User: The surface the binder covers mixes greasy and charged ground: exposed isoleucines, a proline and a leucine among several lysines, with asparagines, an arginine and a glutamate alongside. It belongs to a putative polymorphic toxin with an HNH/endonuclease VII fold, from Pseudomonas rhodesiae. The binder is an antibody Fv.
Target sequence: MSGYPARNGAFKRAKLIGNVPRQQHPSKSYKVKIKDQDQYTEGRVYVFELNERKIEIHEHSLGHKKGNLGPHFNTEISIKDKKIPLKNNTDNHSYFKR
Starting VH and VL: VH: QVQLVQSGAEVKKPGESVKVSCKASGYNFIGYLTHWVRQAPGQGLEWMGWIFALADYIQYNEKFKGRVTITADKSTSTAYMELSSLRSEDTAVYYCARLTKRGDYWGQGTTVTVSS VL: DIQMTQSPSSLSASVGDRVTITCKASQNINSKLAWYQQKPGKAPKLLISSASSLQSGVPSRFSGSGSGTDFTLTISSLQPEDFATYFCQQDYSWESTFGQGTKVEIK

Folding the sequences together gives this model.
């Protein structure tokens, strides 16, 4: 956790991974329930619709016990409603300290 | 402003390979699909594949059965298409293009002639 | 894969004629169809996207219609600069495909 940015810095990195312009606002955002083992925590999804692609940034502000993950954003890219895998060298998790 | 500039004409023999380059400028290259489309003399358009350079993700036309390789260099905003085991029927003009529902931009085309 | 069949393969027409070109998809592609114009020696040019959305700078005599599997490009009053080959393209699947083309020639 030491050395991780604040939430805003991690969000900027999450946008960079999706090639979302720094000043671009989400087309929508909403809360979701995240299943983590045998309980649920609150998360958020930020949606960006750019060109022929959709970028979703999923916020797990409490982290995720499955996989022992701290607080983070997860960037997902879709083309024509199908998710595409990011390359091995691209970590789509942007961790932050609360 | 948006521009796609392709490498020059090629003359090849059957069995050889050709690699065509497509340098993009005036837009965020990695954020768009780059398509490859060819056209044999007097024939229609044949889609070969696309690359999404941000994720290095490629979709190919199954017809080419592994003879085509599409790549990109993000640092130079350049896409490449390599076609191997060339046959005379591969003689065509090869285009790169940015094709979206809001507009299209095409390279000038690269003529590849395959003859013995 | 999704096959696109154009009709007719060629036609002859006079300036001022109404021209209709059809494109049939082998399966439902919703409205994910584009029309391109190509003149000899030049790259194709997008005319219509999403079946009916006219591109900026394209004359209003061009129109597109249809959804599902059957699509039509119409030129309401043919002009000398409209003699060209026209292609449909499905943009529904990741493996895009073009129709075989329709050549419009002067009568």
């Amino acid at each position: 956790m030491s050395g991780y940015p604040a939430r805003n810095g991690a969000f900027k990195r999450a946008k960079l991974i999706g090639n979302v312009p720094r000043q671009q606002h989400p087309s929508k955002s909403y809360k979701v329930k995240i299943k983590d083992q045998d309980q649920y925590t609150e998360g958020r999804v930020y949606v960006f619709e750019l060109n022929e692609r959709k970028i979703e940034i999923h916020e797990h502000s409490l982290g995720h016990k499955k996989g022992n993950l701290g607080p983070h954003f997860n960037t997902e890219i879709s083309i024509k409603d199908k998710k595409i895998p990011l390359k091995n060298n691209t970590d789509n998790h942007s961790y932050f300290k609360r | 402003q948006v521009q796609l500039v392709q490498s020059g004409a090629e003359v090849k023999k059957p069995g050889e390979s050709v690699k065509v380059s497509c340098k993009a400028s005036g837009y965020n290259f990695i954020g768009y699909l780059t398509h490859w489309v060819r056209q044999a003399p007097g024939q229609g358009l044949e889609w070969m594949g696309w690359i999404f350079a941000l994720a290095d993700y490629i979709q190919y036309n199954e017809k080419f059965k592994g003879r085509v390789t599409i790549t990109a260099d993000k640092s130079t905003s350049t896409a490449y298409m390599e076609l191997s085991s060339l046959r005379s029927e591969d003689t065509a003009v090869y285009y790169c293009a940015r094709l979206t529902k809001r507009g299209d931009y095409w390279g000038q085309g690269t003529t590849v002639t395959v003859s013995s | 894969d999704i096959q696109m069949t154009q009709s007719p393969s060629s036609l002859s027409a006079s300036v001022g004629d109404r021209v209709t070109i059809t494109c049939k998809a082998s399966q439902n592609i919703n409205s994910k169809l584009a029309w391109y114009q190509q003149k000899p020696g030049k790259a194709p040019k997008l005319l219509i996207s999403s079946a009916s959305s006219l591109q900026s700078g394209v004359p209003s005599r061009f129109s597109g219609s249809g959804s599902g599997t059957d699509f039509t490009l119409t030129i309401s009053s043919l002009q000398p600069e409209d003699f060209a080959t026209y292609f449909c393209q499905q943009d529904y699947s990741w493996e895009s495909t073009f129709g075989q083309g329709t050549k419009v020639e002067i009568k």
What holds the two together?

Advisor: The structures are computed, not measured, and so is every verdict on binding, which rests on how a prediction model rates the modelled interface. Numbering runs sequentially along each chain. In the model, VH F52 covers target R53, I77, I79 and I84, while VH Y57 rests on I84 and P85. VH CDR1 reaches N19, N51 and R53. In VL CDR3, D91 forms a salt bridge with K80, and W94 spans I79, K80, K82 and I84. This is the first baseline.

User: Trial 1 is VL D91E. The charge stays, so does the contact?

Advisor: D91 pairs with target K80 through both its salt bridge and its backbone, with E52's like charge nearby. The edit is predicted to destabilize the complex severely, so the baseline stands. The model gives E91 no dependable placement, so its contacts can't be read. Glutamate is longer by one carbon, and perhaps that extra length fits poorly here.

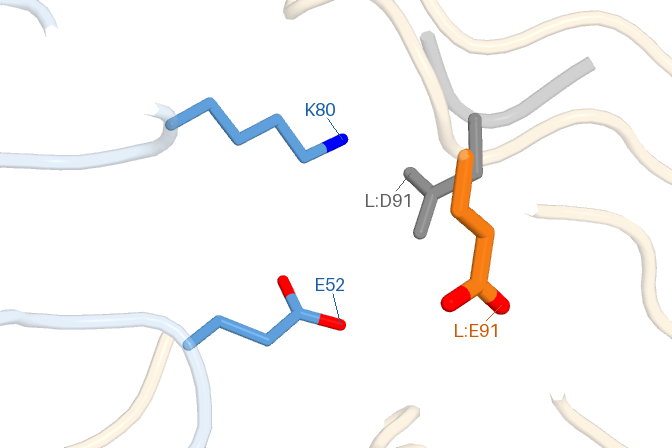
VL D91E, with the old side chain in gray, the new one in orange and target residues E52 and K80 in blue. These views use one predicted model apiece and draw its polar contacts as dashes; the discussion ignores those that don't recur across predictions.

User: Trial 2 joins VH L33T + T100N, in CDR1 and CDR3. What do those residues do beforehand?

Advisor: Little: L33 grazes target I79 and T100 grazes E52. Predicted affinity is about level, and the baseline is kept. T33 now hydrogen-bonds to E52 through backbone and side chain, and N100 lies against E52. Meanwhile VL W94 loses its contact and hydrogen bond with I79, which may offset the polar gains.

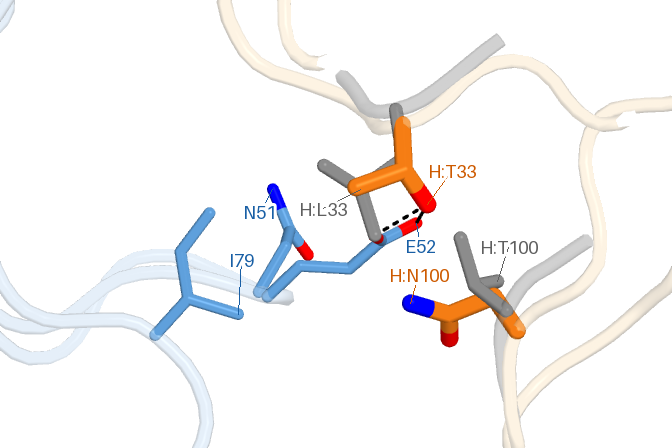
VH L33T and T100N, near target residues N51, E52 and I79.

User: Trial 3 takes VH T100N alone. Does it matter without the edit at 33?

Advisor: T100 again starts with only a slight touch on target E52. On its own, the edit leaves the design an equally good predicted binder, and the baseline doesn't change. N100 rests against E52, and L33 also moves into contact there. Swapping one small polar residue for another probably changes little.

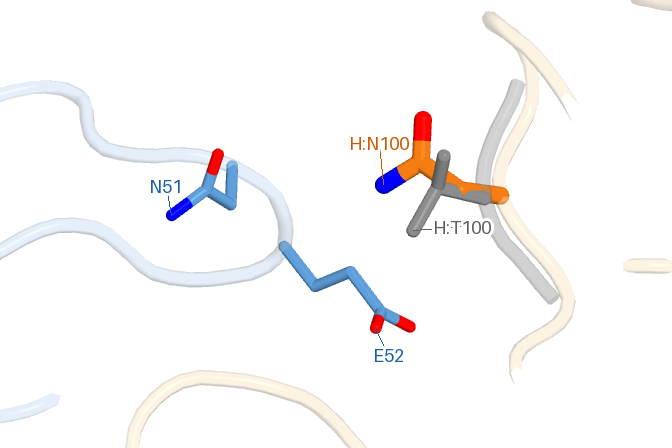
VH T100N, with target residues N51 and E52.

User: Trial 4 is VH N28S + G31K + D56E. What is at stake?

Advisor: N28 hydrogen-bonds to target N19, G31's backbone bonds to R53, and D56 in CDR2 sits against K87. With all three edits, the design is expected to be a far weaker binder, and the baseline holds. None of the new residues is placed reliably. K31 would bring positive charge towards R53, a likely source of repulsion, though the trial can't isolate it.

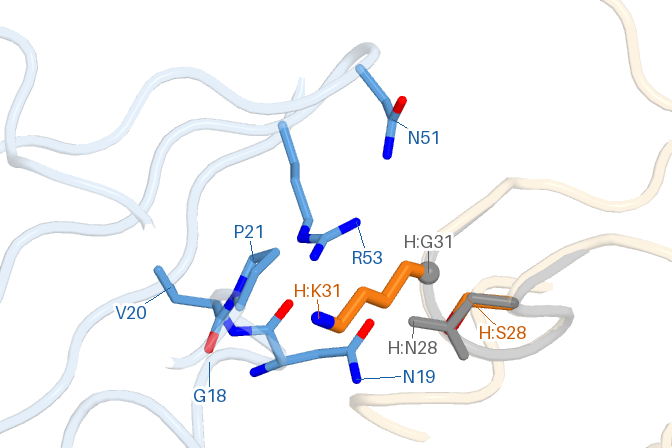
VH N28S and G31K laid onto the earlier design's pose, near target residues G18, N19, V20, P21, N51 and R53.

User: Trial 5 changes both chains: VH G31H + F52I and VL W94E. Could an acid at 94 suit the lysines?

Advisor: Before the edits, G31 holds target R53 by its backbone, F52 covers R53, I77, I79 and I84, and W94 touches I79, K80, K82 and I84 while bonding to I79's backbone. The result is a much poorer predicted binder, so the baseline remains. The new contacts are unresolved. Two broad aromatic surfaces vanish together, which may outweigh any attraction between E94 and lysine.

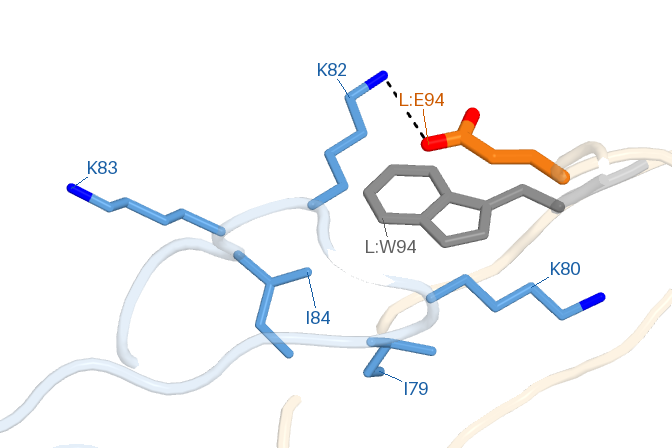
VL W94E, with target residues I79, K80, K82, K83 and I84.

User: Trial 6 is VH G31N + Y32W + D56L. What do the three residues contribute first?

Advisor: G31 makes its backbone bond to target R53, Y32 contacts and hydrogen-bonds to N51, and D56 lies near K87. Together the edits bring a predicted gain and become the new baseline. N31 keeps the backbone bond and adds a hydrogen bond to N19, plus contact with N19 and R53. W32 keeps its contact with N51 but not the bond, and L56 has no lasting contact. Nearby, L33 meets E52 and I79, and R102 bonds to N51, while N28 and I30 let go of N19. Polar N31 suits polar N19, a plausible part of the gain.

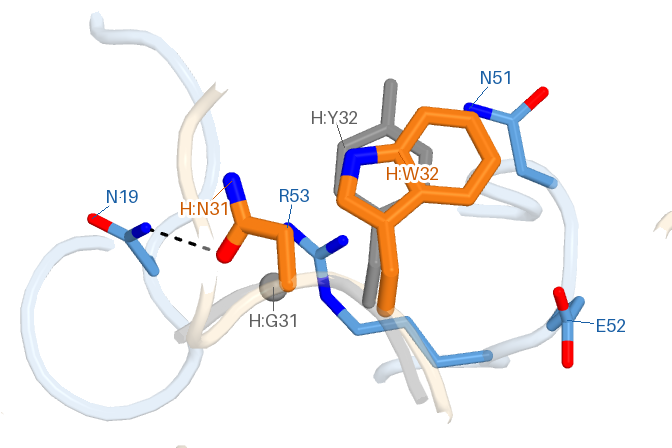
VH G31N and Y32W, near target residues N19, N51, E52 and R53.

User: Trial 7 is VH N31M on that baseline. Can a greasy chain of similar reach take over?

Advisor: N31 bonds to target N19 and to R53, and touches both. The single edit is predicted to destabilize the complex badly, leaving the baseline in place. M31 has no trustworthy position. Its nonpolar side chain is probably a poor match for such polar neighbours.

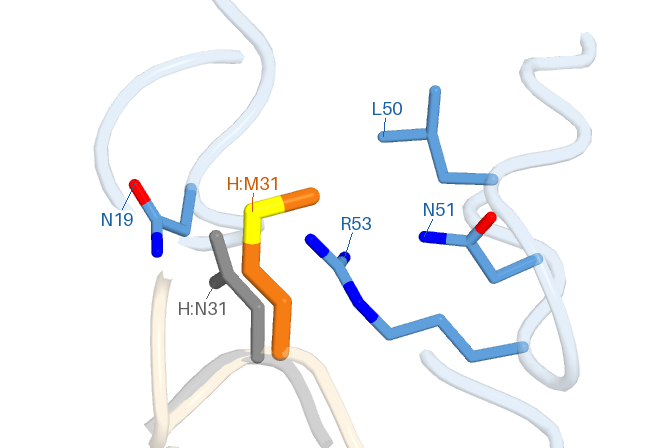
VH N31M, with target residues N19, L50, N51 and R53.

User: Trial 8 is VH R102Y, in CDR3. What would the arginine give up?

Advisor: A hydrogen bond to target N51. Even so, predicted affinity is higher, and Y102 joins the baseline. It lies against N51 instead of bonding to it. A neutral aromatic ring may simply make better use of this spot than a charged chain does.

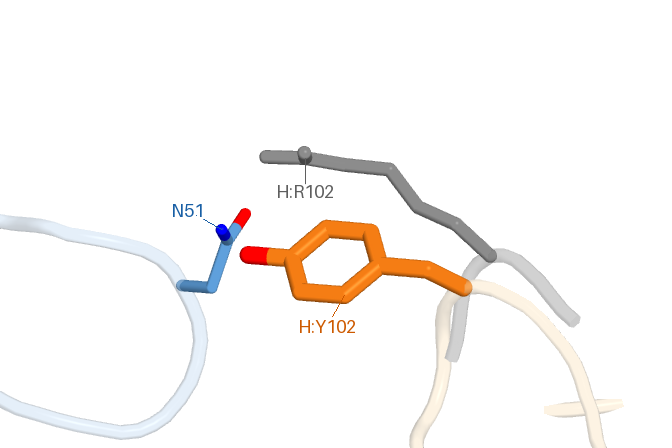
VH R102Y beside target residue N51.

User: Trial 9 is VH N31R + L33R + F52L. What do these residues hold now?

Advisor: N31 bonds to target N19 and touches R53. L33 lies on E52 and I79, with a backbone bond to E52, and F52 still covers R53, I77, I79 and I84. The triple edit is a far poorer predicted binder, and the baseline carries on. No new contact can be trusted. R31 would face R53 with like charge, one likely problem among three edits.

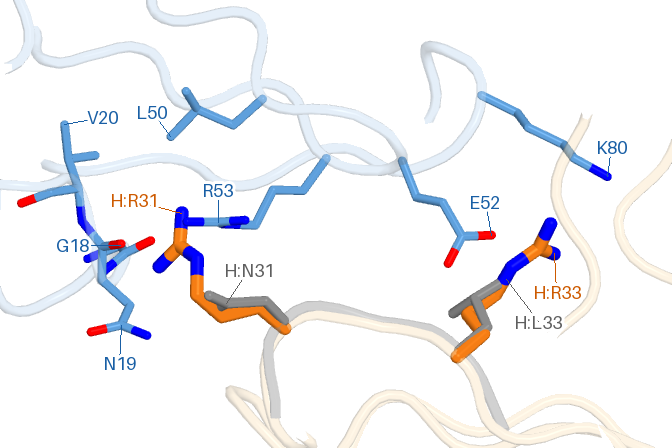
VH N31R and L33R laid onto the earlier design's pose, near target residues G18, N19, V20, L50, E52, R53 and K80.

User: Trial 10 brings back VH L33T, now with A55V in CDR2. Where do they start?

Advisor: L33 touches target E52 and I79 and bonds to E52 by its backbone. A55 only brushes I84, P85, L86 and K87. The pair is predicted to stabilize the complex, and both edits enter the baseline. T33 keeps those contacts and adds a side-chain hydrogen bond to E52, while V55 settles on I84 and L86. Valine's extra bulk suits greasy neighbours, but the trial doesn't separate the two edits.

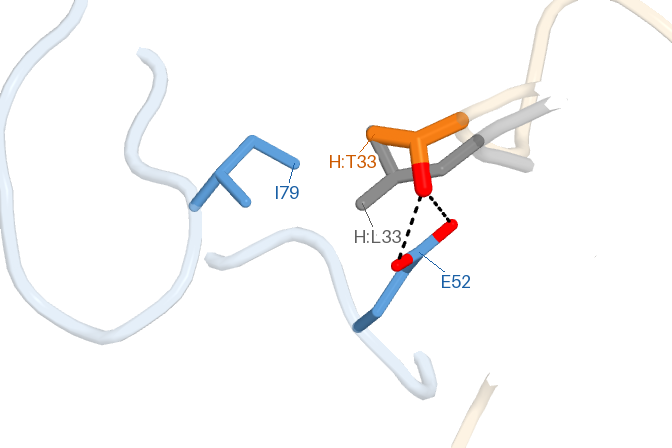
VH L33T, with target residues E52 and I79.

User: Trial 11 is VH I30L + W50Y and VL S93N. Do any of these matter to the target?

Advisor: On paper, only modestly: I30 grazes target N19, W50 has no lasting contact, and S93 bonds to K80 through its backbone. Yet a large predicted loss follows, and the baseline is retained. The new residues lack a reliable placement, and the earlier contacts don't explain so steep a drop.

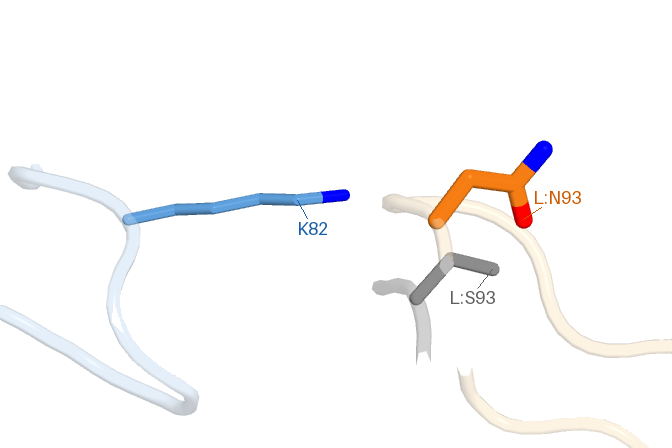
VL S93N near target residue K82.

User: Trial 12 is VH L54M with VL D91Y + Y92F. Which contacts are in play?

Advisor: L54 sits on target G18 and N19, D91 holds its salt bridge to K80, and Y92 only skims K80. The combination is expected to be a much weaker binder, so the baseline persists. M54 keeps its contacts and adds R53, and N31 gains a bond to R53. But Y91 merely grazes K80, F92 grazes K82, and S93's backbone bond to K80 disappears. Neutral Y91 cannot replace the salt bridge, which probably hurts, though the edits came together.

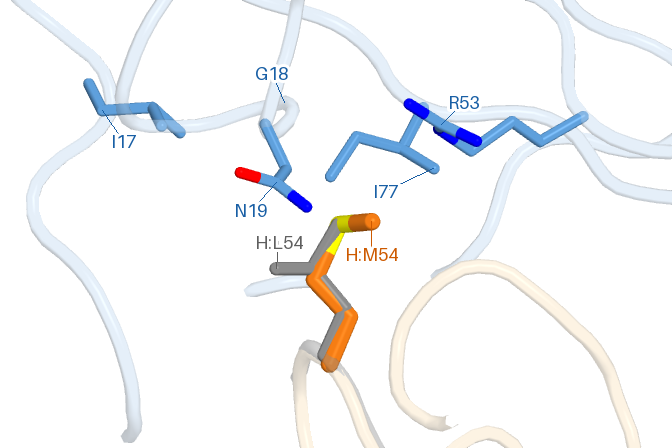
VH L54M, near target residues I17, G18, N19, R53 and I77.

User: Trial 13 is VH W32N + Y57M and VL W94M. What do the three aromatics cover?

Advisor: W32 lies on target N51 and E52, Y57 on I84 and P85, and W94 on I79, K80, K82, K83 and I84, with a bond to I79's backbone. Replacing all three makes a far poorer predicted binder, and the baseline is unchanged. The replacements have no dependable contacts. The shared loss of aromatic surface is a reasonable suspect, without singling out one position.

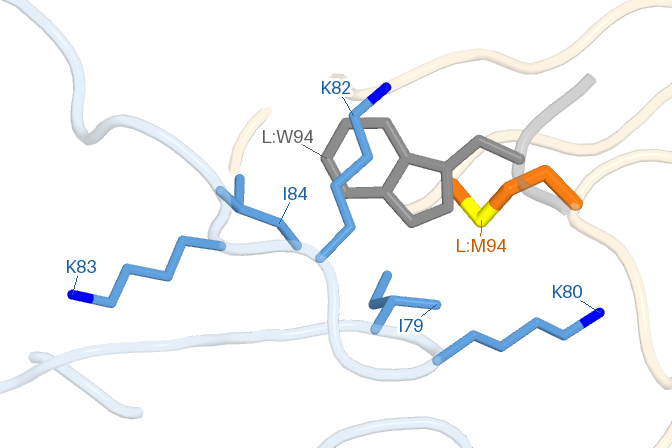
VL W94M, with target residues I79, K80, K82, K83 and I84.

User: Trial 14 is VH I30L + F52G + Y102R, which restores the starting arginine at 102. What is there to lose?

Advisor: I30 grazes target N19, F52 spans R53, I77, I79 and I84, and Y102 touches N51. The trio is predicted to destabilize the complex strongly, and the baseline stays put. The new positions are unclear. G52 has no side chain to cover the isoleucines, a probable contributor.

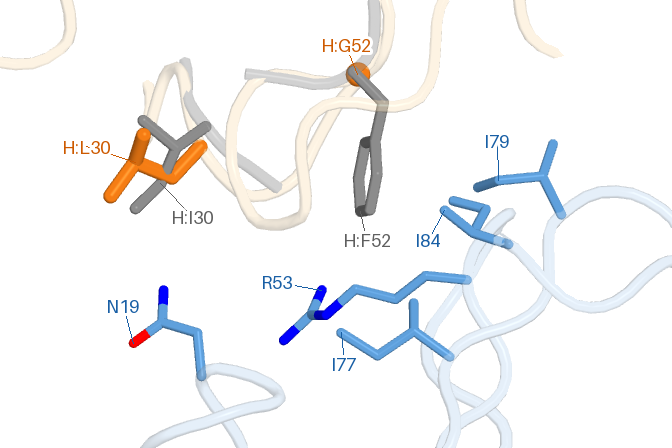
VH I30L and F52G laid onto the earlier design's pose, near target residues N19, R53, I77, I79 and I84.

User: Trial 15 tests VL Y92F alone. Does the hydroxyl count?

Advisor: Y92 has only a glancing touch on target K80. Predicted affinity is essentially the same, and the baseline keeps Y92. F92 makes the same faint contact, so the hydroxyl probably does little here.

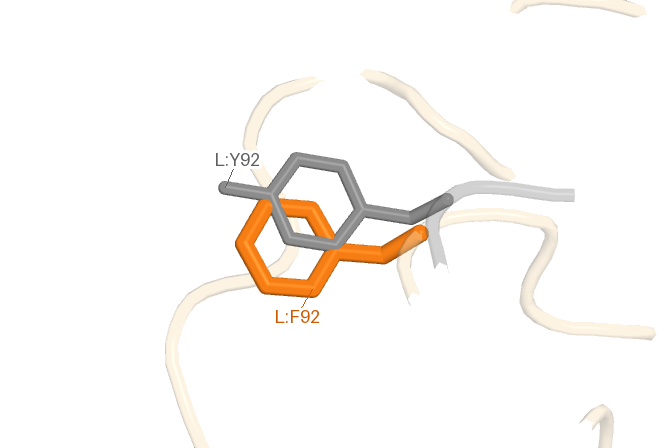
VL Y92F, with no target residue close enough to be drawn.

User: Trial 16 is VH T100N + K101E with VL S93V. How do they sit beforehand?

Advisor: T100 rests on target E52, K101 has no lasting contact, and S93's backbone bonds to K80. The set is a better predicted binder and becomes the baseline. Directly, little changes: N100 stays on E52, E101 remains contact-free, and V93 keeps the backbone bond. Y102, however, gains a bond to N51's backbone and contact with E52. Those gains may help, but which edit brings them is unresolved.

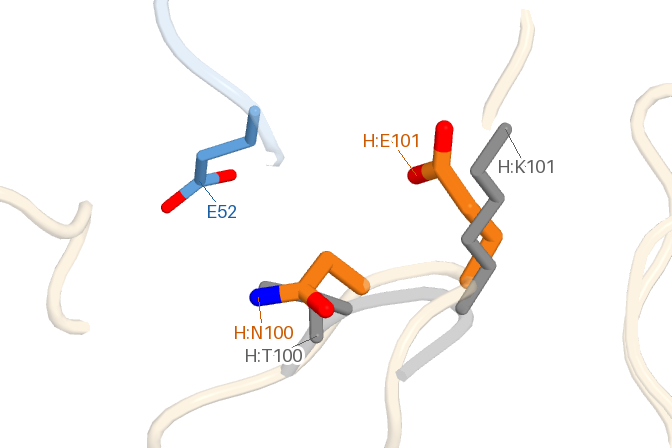
VH T100N and K101E, near target residue E52.

User: Trial 17 is VH N31D + Y102I and VL D91R. Could an acid at 31 pair with R53?

Advisor: N31 bonds to target N19 and touches R53, Y102 holds N51 and E52, and D91 is paired with K80. The design is expected to be a weaker binder, plainly so, and the baseline survives. D31 does form a salt bridge with R53 and keeps N19. But I102 has no lasting contact, R91 keeps only a backbone bond to K80, and T33, V55 and N100 each lose a contact. Losing Y102's polar and aromatic contacts may outweigh the new salt bridge.

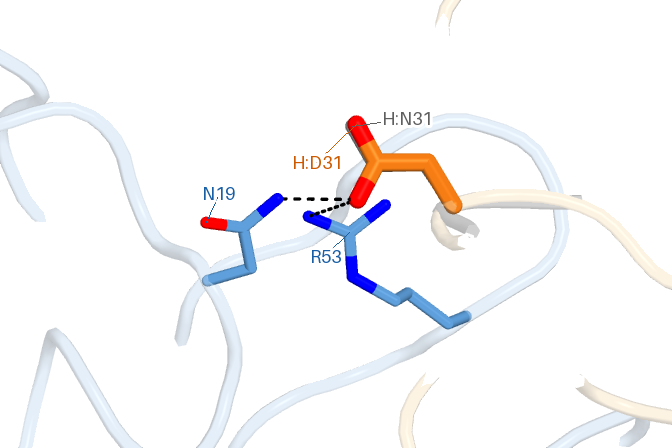
VH N31D, with target residues N19 and R53.

User: Which design finishes as the overall best?

Advisor: The one from trial 16, which is predicted to bind far better than the start.
Final VH and VL: VH: QVQLVQSGAEVKKPGESVKVSCKASGYNFINWTTHWVRQAPGQGLEWMGWIFALVLYIQYNEKFKGRVTITADKSTSTAYMELSSLRSEDTAVYYCARLNEYGDYWGQGTTVTVSS VL: DIQMTQSPSSLSASVGDRVTITCKASQNINSKLAWYQQKPGKAPKLLISSASSLQSGVPSRFSGSGSGTDFTLTISSLQPEDFATYFCQQDYVWESTFGQGTKVEIK

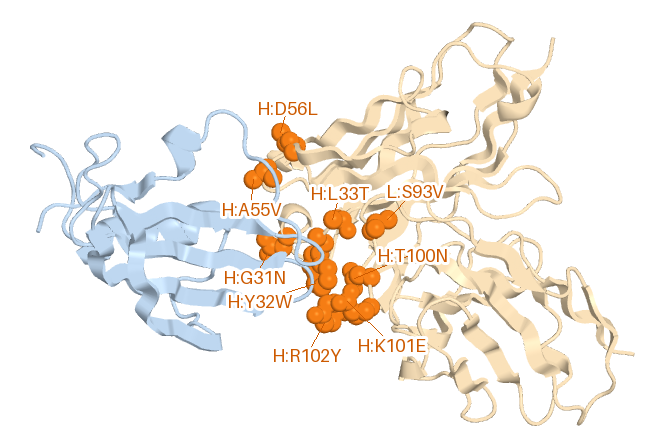
The whole final complex, with the target pale blue, the binder pale orange and the side chains that differ from the start as orange spheres.

User: So what does this target want from a binder?

Advisor: The predictions favor a short acid at VL 91 to pair with target K80; even glutamate alone costs heavily. They favor a polar asparagine at VH 31, beside N19 and R53, where methionine alone fails badly in the model. At VH 102, tyrosine is preferred to arginine against N51.

Large aromatics look worth keeping at VH F52 and VL W94, across the isoleucines and lysines, and at VH W32 and Y57. Every replacement there after W32 arrives accompanies a large predicted loss, but always among other edits. VH T33 beside E52 and V55 on I84 and L86 also look favorable, though only as a pair.

VH 100 and VL 92 seem tolerant: T100N and Y92F alone change almost nothing. The edits to avoid are positive charge at VH 31 near R53 and trimmed aromatics over the greasy patch, both cautions drawn from combined edits. Whether any of these designs really binds remains unknown.